The starting design is an 87-residue minibinder that lays two helices against an SH3 domain-containing protein from Pseudomonadota.

Target sequence: MADPQNRERFELRRQSDALVYVFVRRARPDGTVGYQRQDQDLWIEHRPDWGWVAWDPESGSCTGRPWNVLPADQGDHPPEGDWVSRKGAKSYVYRLVYVS

Starting binder sequence: SEEEADELTRRIWRLLRAAMAAGSSDELQAKLVRLMFEVQEFRVEARKMSEEEQRREIEELLRELERLEREFEEEKARAKALERRRQ

A model of the two together, with the target as the first chain:
Amino acid sequence: MADPQNRERFELRRQSDALVYVFVRRARPDGTVGYQRQDQDLWIEHRPDWGWVAWDPESGSCTGRPWNVLPADQGDHPPEGDWVSRKGAKSYVYRLVYVS
Amino acid sequence: SEEEADELTRRIWRLLRAAMAAGSSDELQAKLVRLMFEVQEFRVEARKMSEEEQRREIEELLRELERLEREFEEEKARAKALERRRQ
């Protein structure tokens, strides 16, 4: 279990196979904090009314979100647990786990 | 209604979990995930809608959820029928 004070890094562990993406806490140019995927310029970020989400700026739409945690219940960090994503006609389920 | 949207979200969560546990098709699971995103989009956009528009949208989302619930039960029934034929 991740140390509550150490929320610098998490993994999204894809449930259909063994794929893992690593996200690292970063300051964004607008002064907010988000989590950037280590290998790409992709973010999990907090958006008003949406909560913590993966967001596609080109389409202006949410591409990933917590499965069963409503925005009001999420708090200041992406919640651990199940997340869902959509990518074209495909969807995926991940487990978000904070790591050291 | 925000309460109605919350209840739809919870029903979709339960159905998706059941579908995954039952080994339901990738197509059905993807439809459930899309509906989850559609409900969230509705929650964000509802501020700009009249009460009548909101009611109409919730009814459409509910009809889609009910359709997917029926698809889930149909897939389960087909899987059960195939299992009986093997016995």
């Amino acid at each position: 279990m991740a140390d509550p004070q150490n929320r610098e890094r998490f993994e999204l562990r894809r449930q259909s196979d063994a794929l893992v993406y690593v996200f690292v806490r970063r300051a964004r140019p607008d002064g907010t904090v988000g989590y950037q995927r280590q290998d790409q310029d992709l973010w999990i970020e907090h958006r008003p009314d949406w909560g913590w989400v993966a967001w596609d700026p080109e389409s202006g739409s949410c591409t990933g979100r917590p499965w069963n945690v409503l925005p009001a219940d999420q708090g200041d960090h992406p919640p651990e647990g199940d997340w869902v994503s959509r990518k074209g006609a495909k969807s995926y389920v991940y487990r978000l786990v904070y790591v050291s | 209604s925000e309460e109605e949207a919350d209840e739809l979200t919870r029903r979709i969560w339960r159905l998706l979990r059941a579908a995954m546990a039952a080994g339901s098709s990738d197509e059905l699971q993807a439809k459930l995930v899309r509906l989850m995103f559609e409900v969230q989009e509705f929650r964000v956009e509802a501020r700009k809608m009249s009460e009548e528009e909101q009611r109409r949208e919730i009814e459409e989302l509910l009809r889609e959820l009910e359709r997917l619930e029926r698809e889930f039960e149909e897939e389960k029934a087909r899987a059960k029928a195939l299992e009986r034929r093997r016995q």

On binder helix 1, Trp13, Leu16, Arg17 and Met20 gather around Trp67, in a target loop. On helix 2, Phe37 rests on the target strands spanning Cys62 to Arg65 and Val84 to Arg86. Binder Gln40, Glu41 and Val44 meet target Trp50, while binder Glu41 and Arg47 form salt bridges with target Arg86 and Asp49, respectively.

All structures and effects on binding are computational judgments from a predicted interface, not measurements. Each trial alters the parent, the best binder so far.

## Trial 1: positions 36 and 40

Helix 2 receives leucine in place of Met36, which touches target Trp67, and serine in place of Gln40, which touches target Trp50. Predicted binding is improved, and both substitutions carry forward. Leu36 packs against target Arg65 and Ser40 hydrogen-bonds to it. Arginine offers both a hydrocarbon stem and a polar tip, so engaging it may explain the gain.

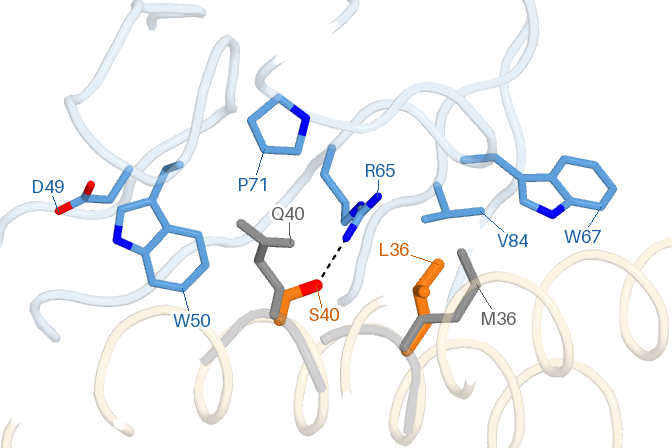
Serine in place of Gln40 and leucine in place of Met36 near target Trp50, Arg65 and Trp67, with old side chains gray, new ones orange and target residues blue. Each close-up shows one of several predicted models, with close polar atoms joined by dashes; some don't hold up in repeat predictions, and the text doesn't count them.

## Trial 2: positions 15 and 34

This trial puts valine in place of Leu15, which has no stable target contact, and aspartate in place of Arg34, which hydrogen-bonds to the backbone of target Gly88. The pair reduces predicted binding. Val15 stays off the interface, and Asp34 only grazes target Arg86. The lost hydrogen bond may matter, as may valine's weaker preference for helices.

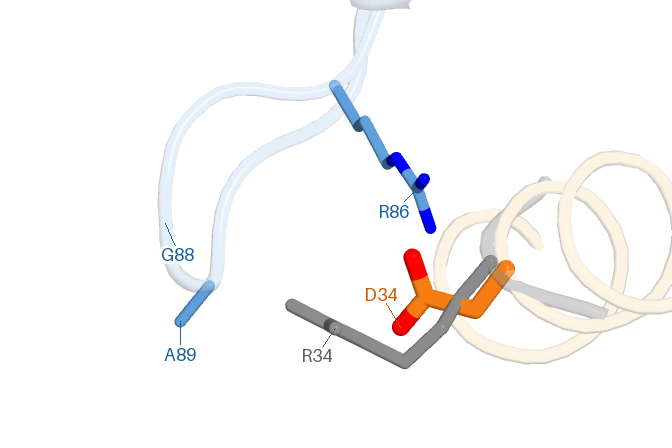
Aspartate in place of Arg34, with target Arg86, Gly88 and Ala89.

## Trial 3: positions 13 and 17

Leucine goes in place of both Trp13 and Arg17. Each original residue lies against target Trp67, and Trp13 also hydrogen-bonds to its backbone and touches target Asn68 and Leu70. Predicted binding is greatly reduced, and the variant cannot be placed reliably. Leucine side chains lack the reach and hydrogen-bonding ability of the originals, which probably loosens the hold on this loop.

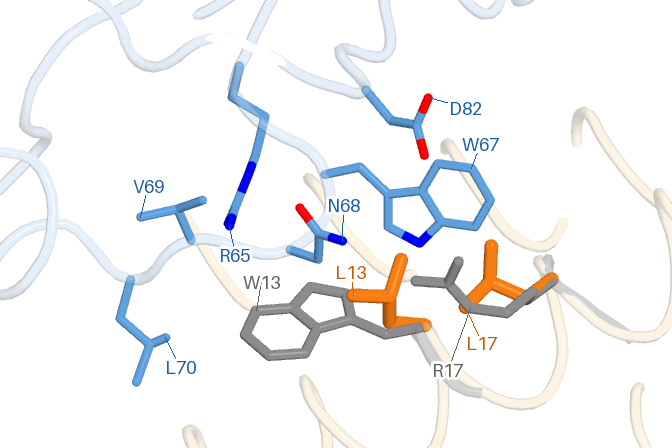
Leucine in place of Trp13 and Arg17, overlaid on the parent's pose beside target Trp67, Asn68 and Leu70.

## Trial 4: positions 20 and 37

The substitutions are valine in place of Met20, which contacts target Trp67 and Val93, and tyrosine in place of Phe37, which covers the target strands. The result is a large reduction in predicted binding, with no dependable pose. The added hydroxyl may be hard to bury against the strands, and valine may not reach methionine's partners.

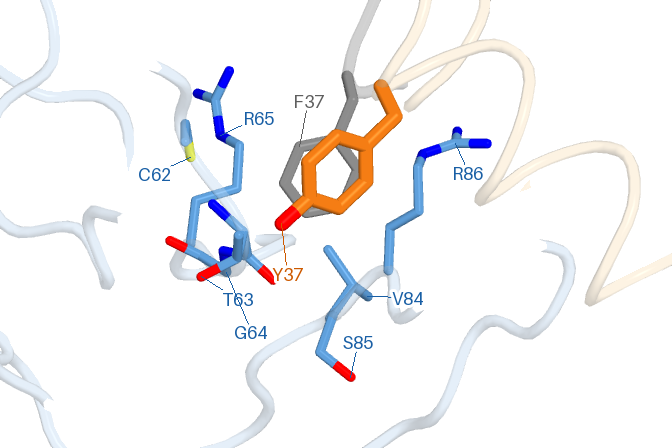
Tyrosine in place of Phe37, with target Cys62 to Arg65 and Val84 to Arg86.

## Trial 5: positions 37 and 41

Leucine in place of the strand-covering Phe37 accompanies aspartate in place of Glu41, which touches target Trp50 and pairs with target Arg86. Predicted binding is sharply reduced, and the binder's position becomes uncertain. Shortening two side chains a helical turn apart may remove too much support from this pose.

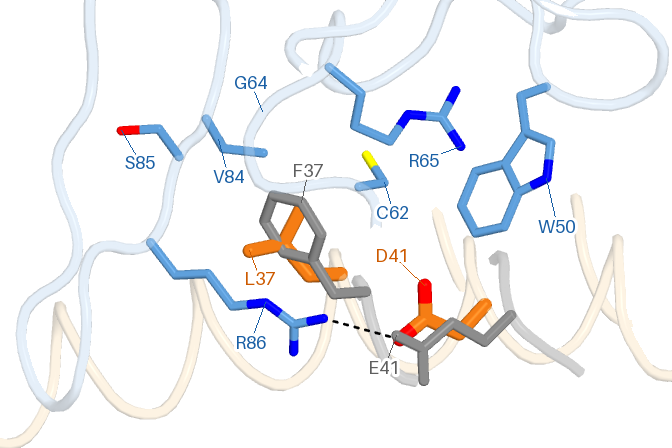
Leucine in place of Phe37 and aspartate in place of Glu41, with target Trp50, Arg65 and Arg86.

## Trial 6: positions 40 and 44

The binder takes aspartate in place of Ser40, which hydrogen-bonds to target Arg65, and glutamate in place of Val44, which rests on target Asp49 and Trp50. Together they greatly reduce predicted binding. No trustworthy pose emerges, but repulsion between the new acidic groups and target Asp49 is a plausible cause.

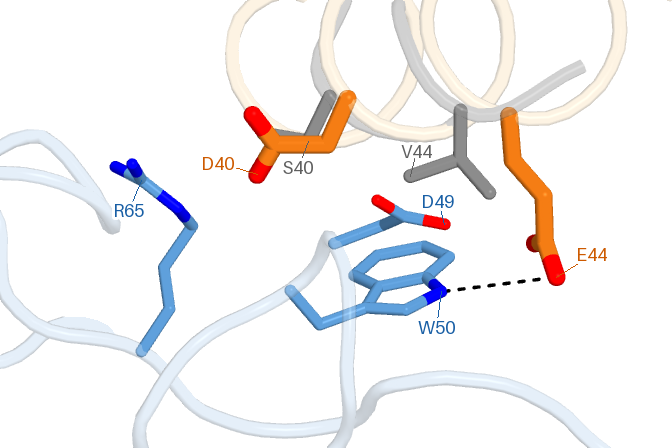
Aspartate in place of Ser40 and glutamate in place of Val44, with target Asp49, Trp50 and Arg65.

## Trial 7: positions 36 and 41

Here asparagine stands in place of Leu36, which lies against target Arg65, and tyrosine in place of Glu41, the partner of target Trp50 and Arg86. Predicted binding is reduced. Asn36 hydrogen-bonds to target Arg65 and touches target Trp67, which binder Met20 no longer reaches. Tyr41 packs against target Trp50 and hydrogen-bonds to target Arg86 and the Cys62 backbone. These new bonds may not repay the lost salt bridge and the cost of taking polar groups out of water.

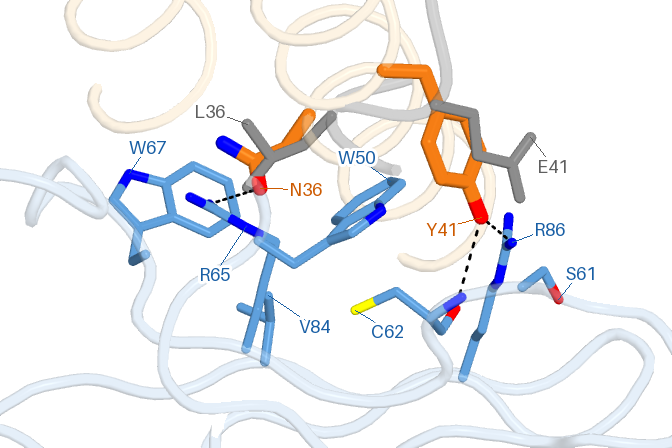
Tyrosine in place of Glu41 and asparagine in place of Leu36, with target Trp50, Cys62, Arg65 and Arg86.

## Trial 8: positions 17 and 37

Methionine in place of Arg17, which flanks target Trp67, is combined with tyrosine in place of Phe37 on the target strands. Predicted binding is much reduced, leaving no well-defined complex. Tyr37 is shared with trial 4, which casts suspicion on its hydroxyl, although neither trial isolates it.

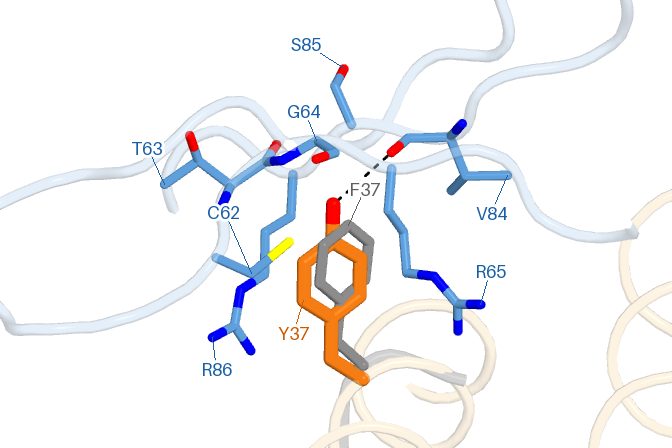
Tyrosine in place of Phe37, beside target Cys62, Gly64, Arg65, Val84 and Arg86.

## Trial 9: positions 37 and 41

This variant has valine in place of Phe37, over the target strands, and arginine in place of Glu41, next to target Trp50 and Arg86. A large reduction in predicted binding follows, without a reliable pose. Reversing the charge probably turns attraction to target Arg86 into repulsion, while valine would cover less of the strands.

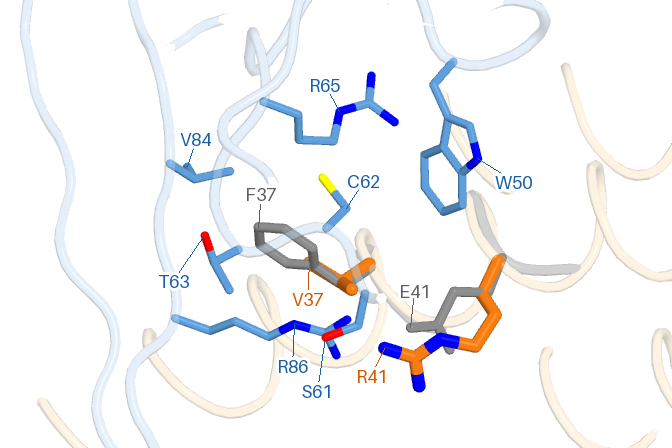
Valine in place of Phe37 and arginine in place of Glu41, overlaid on the parent's pose near target Trp50, Arg65 and Arg86.

## Trial 10: positions 13 and 20

Helix 1 receives phenylalanine in place of Trp13, which touches target Trp67, Asn68 and Leu70, and glutamate in place of Met20, which touches target Trp67 and Val93. Predicted binding is reduced. Both new residues still meet target Trp67, and Phe13 keeps target Asn68. The likely costs are the lost packing on target Leu70 and Val93 and the missing backbone hydrogen bond, which phenylalanine's ring cannot donate.

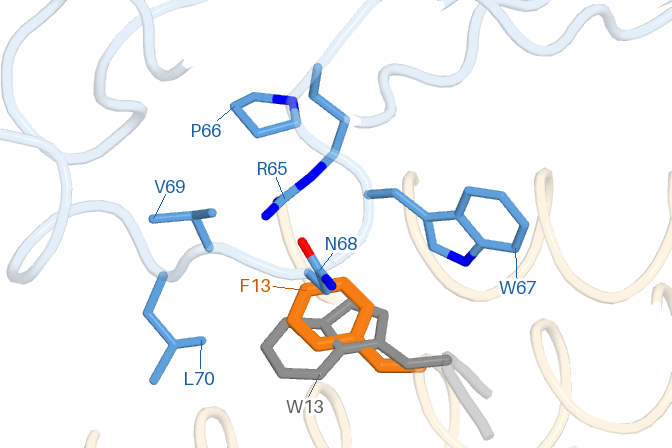
Phenylalanine in place of Trp13, with target Trp67, Asn68 and Leu70.

## Trial 11: positions 20 and 44

Valine goes in place of Met20, a contact of target Trp67 and Val93, and lysine in place of Val44, a contact of target Asp49 and Trp50. Predicted binding is strongly reduced. With no credible pose the cause is unclear, though lost nonpolar packing may outweigh any attraction between lysine and target Asp49.

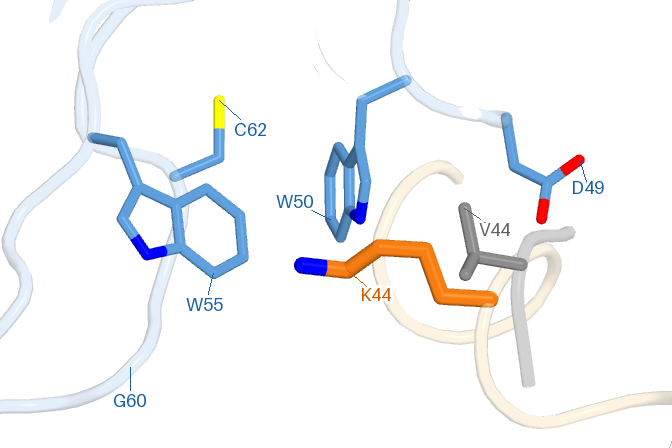
Lysine in place of Val44, overlaid on the parent's pose near target Asp49 and Trp50.

## Trial 12: positions 17 and 37

The trial pairs glutamate in place of Arg17, beside target Trp67, with alanine in place of Phe37, on the target strands. The combination greatly reduces predicted binding, and the docking is unresolved. It may weaken the footing of both helices at once.

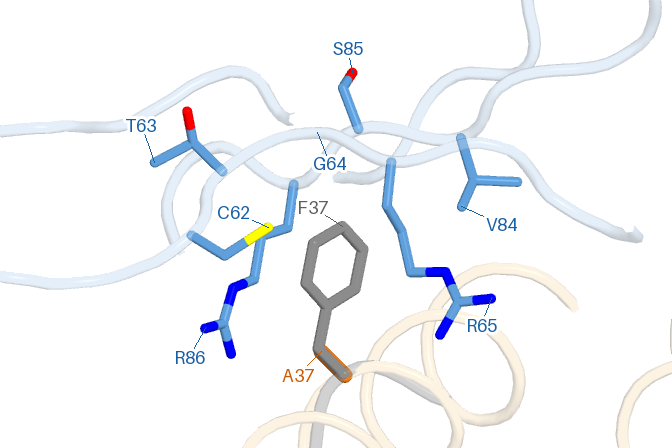
Alanine in place of Phe37, overlaid on the parent's pose with target Cys62 to Arg65 and Val84 to Arg86.

## Trial 13: positions 29 and 40

Isoleucine is introduced in place of both Gln29, which brushes target Ser91, and Ser40, which hydrogen-bonds to target Arg65. Predicted binding is greatly improved, and this variant becomes the parent.

Ile29 remains at the margin, whereas Ile40 packs against target Arg65 and Leu70. The pose shifts: binder Thr9 and Arg10 reach target Trp67, and binder Trp13 gains target Asp82 while leaving Asn68. Binder Asp6 and Leu16 lose their packing on target Leu70 and Trp67, respectively. Nonpolar contact at position 40 seems the likelier driver, although the two substitutions are not tested apart.

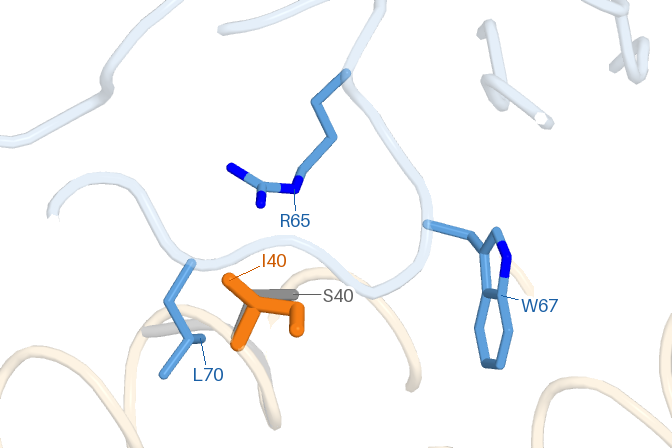
Isoleucine in place of Ser40, with the earlier binder overlaid on the variant's pose near target Arg65, Trp67 and Leu70.

## Trial 14: positions 37 and 44

The variant carries leucine in place of Phe37, now against target Cys62, Arg65, Val84 and Arg86, and arginine in place of Val44, now against target Pro71. Predicted binding is greatly reduced, and no settled arrangement is found. A long, charged side chain may suit the small proline contact poorly, though Leu37 could also contribute.

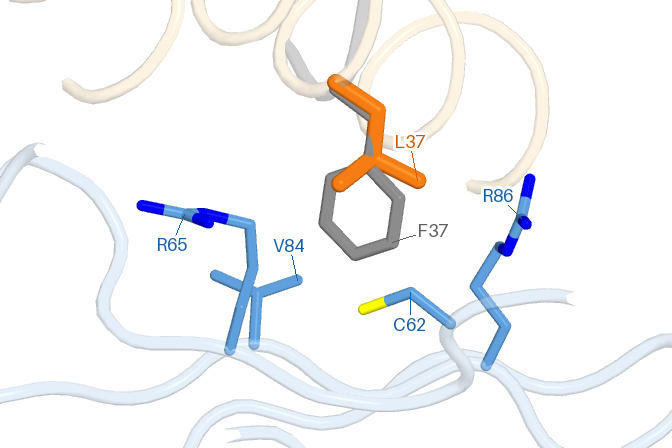
Leucine in place of Phe37, overlaid on the parent's pose with target Cys62, Arg65, Val84 and Arg86.

## Trial 15: positions 10 and 26

Tyrosine in place of Arg10, which leans on target Trp67, comes with methionine in place of Asp26, which forms a salt bridge with target Lys90. Predicted binding is reduced. Tyr10 keeps the tryptophan contact and hydrogen-bonds to target Asn68, but Met26 only skims target Tyr92, and binder Trp13, Arg17 and Met20 lose some packing. These losses and the broken lysine pairing probably outweigh the gains, which include a salt bridge from binder Glu41 to target Arg86.

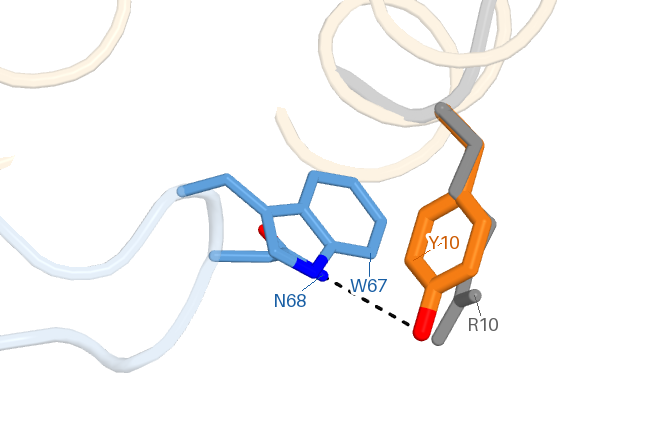
Tyrosine in place of Arg10, with target Trp67 and Asn68.

## Trial 16: positions 6 and 37

The binder takes alanine in place of Asp6, which grazes target Asn68, and serine in place of Phe37, which contacts target Cys62, Arg65, Val84 and Arg86. Predicted binding is essentially unchanged, and the parent is kept. Ala6 has no consistent contact, Ser37 scarcely reaches target Arg65, and binder Arg10 leaves target Trp67. The contacts do not explain this tolerance. It suggests that the shifted pose can do without the ring, and that Arg44 may matter more than Leu37 in trial 14.

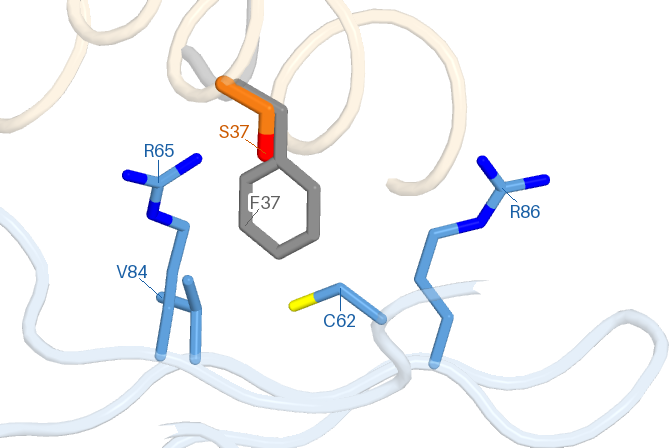
Serine in place of Phe37, with target Cys62, Arg65, Val84 and Arg86.

## Trial 17: positions 40 and 43

Proline goes in place of Ile40, which touches target Arg65 and Leu70, and tyrosine in place of Arg43, which hydrogen-bonds to target Asn68 and also touches Leu70. The reduction in predicted binding is large, and the pose is uncertain. Proline cannot donate a backbone hydrogen bond and probably distorts helix 2, while tyrosine may not reproduce arginine's contacts.

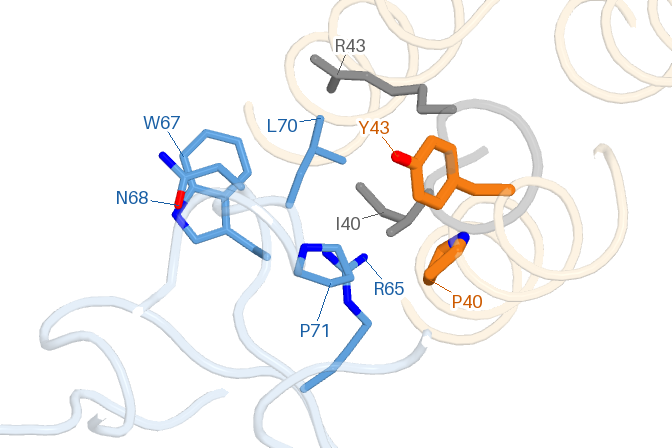
Proline in place of Ile40 and tyrosine in place of Arg43, with target Arg65, Asn68 and Leu70.

## Trial 18: positions 13 and 20

This trial sets phenylalanine in place of Trp13, now among target Trp67, Asp82, Val84 and Val93, and asparagine in place of Met20, which meets target Tyr92 and Val93. Predicted binding is greatly reduced. Phe13 touches only target Trp67 and Asn68, Asn20 makes no lasting contact, and binder Thr9 and Arg10 lose target Trp67. The smaller ring and polar side chain appear to loosen helix 1 more than new helix 2 contacts can offset.

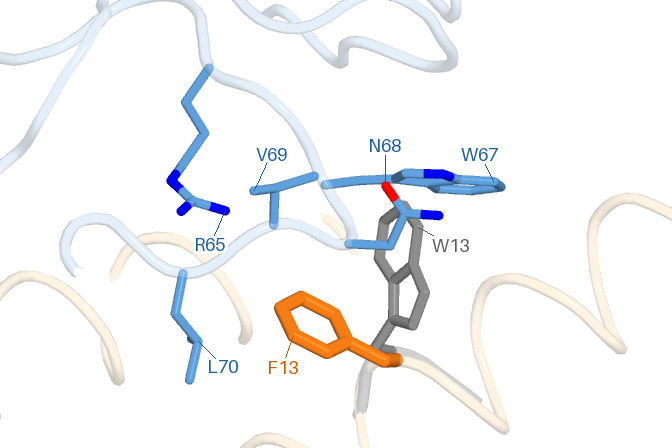
Phenylalanine in place of Trp13, with the parent overlaid on the variant's pose near target Trp67 and Asn68.

## Trial 19: positions 34 and 41

Aspartate goes in place of both Arg34, which lightly touches target Arg86, and Glu41, which rests on target Trp50. Predicted binding is improved, and both substitutions are kept. Asp34 forms a salt bridge with target Arg86, and Asp41 forms one with target Arg65, so matching these positive charges probably explains the gain. Each substitution accompanies reduced predicted binding earlier (trials 2 and 5), suggesting that its value depends on the pose or on the accompanying substitution.

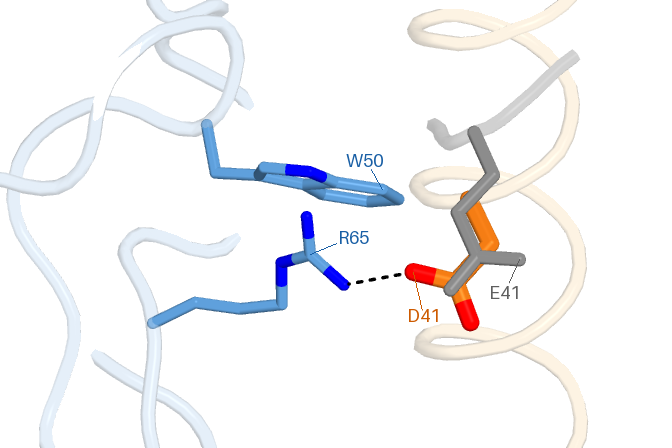
Aspartate in place of Glu41, with target Trp50 and Arg65.

## The final design

The best design comes from trial 19 and differs from the start by Ile29, Asp34, Leu36, Ile40 and Asp41. Its predicted binding is greatly improved over the start, and its interface is modelled with confidence.

Final binder sequence: SEEEADELTRRIWRLLRAAMAAGSSDELIAKLVDLLFEVIDFRVEARKMSEEEQRREIEELLRELERLEREFEEEKARAKALERRRQ

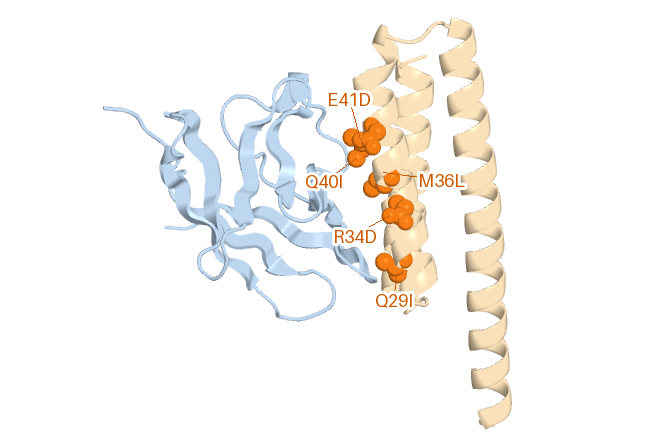
The final complex, with the target pale blue, the binder pale orange and side chains that differ from the start as orange spheres.

## What the predictions favor

On binder helix 1, the predictions favor tryptophan at 13, against target Trp67, Asp82 and Val93, and a long nonpolar residue such as methionine at 20, on target Val93. Binder Thr9 and Arg10 add packing around target Trp67.

On helix 2, they favor nonpolar side chains at 40 and 44, with isoleucine against target Arg65 and Trp67 and valine on target Pro71. Aspartates at 26, 34 and 41 match target Lys90, Arg86 and Arg65, respectively, and binder Arg43 hydrogen-bonds to target Asn68. Binder Phe37 covers the target strands, although serine is tolerated there after the pose shifts.

The predictions disfavor shrinking binder Trp13, short or polar residues at 20, charge at 44, proline at 40, positive charge at 41 and loss of the acid at 26. Because every substitution is tested alongside another, these preferences remain inferences.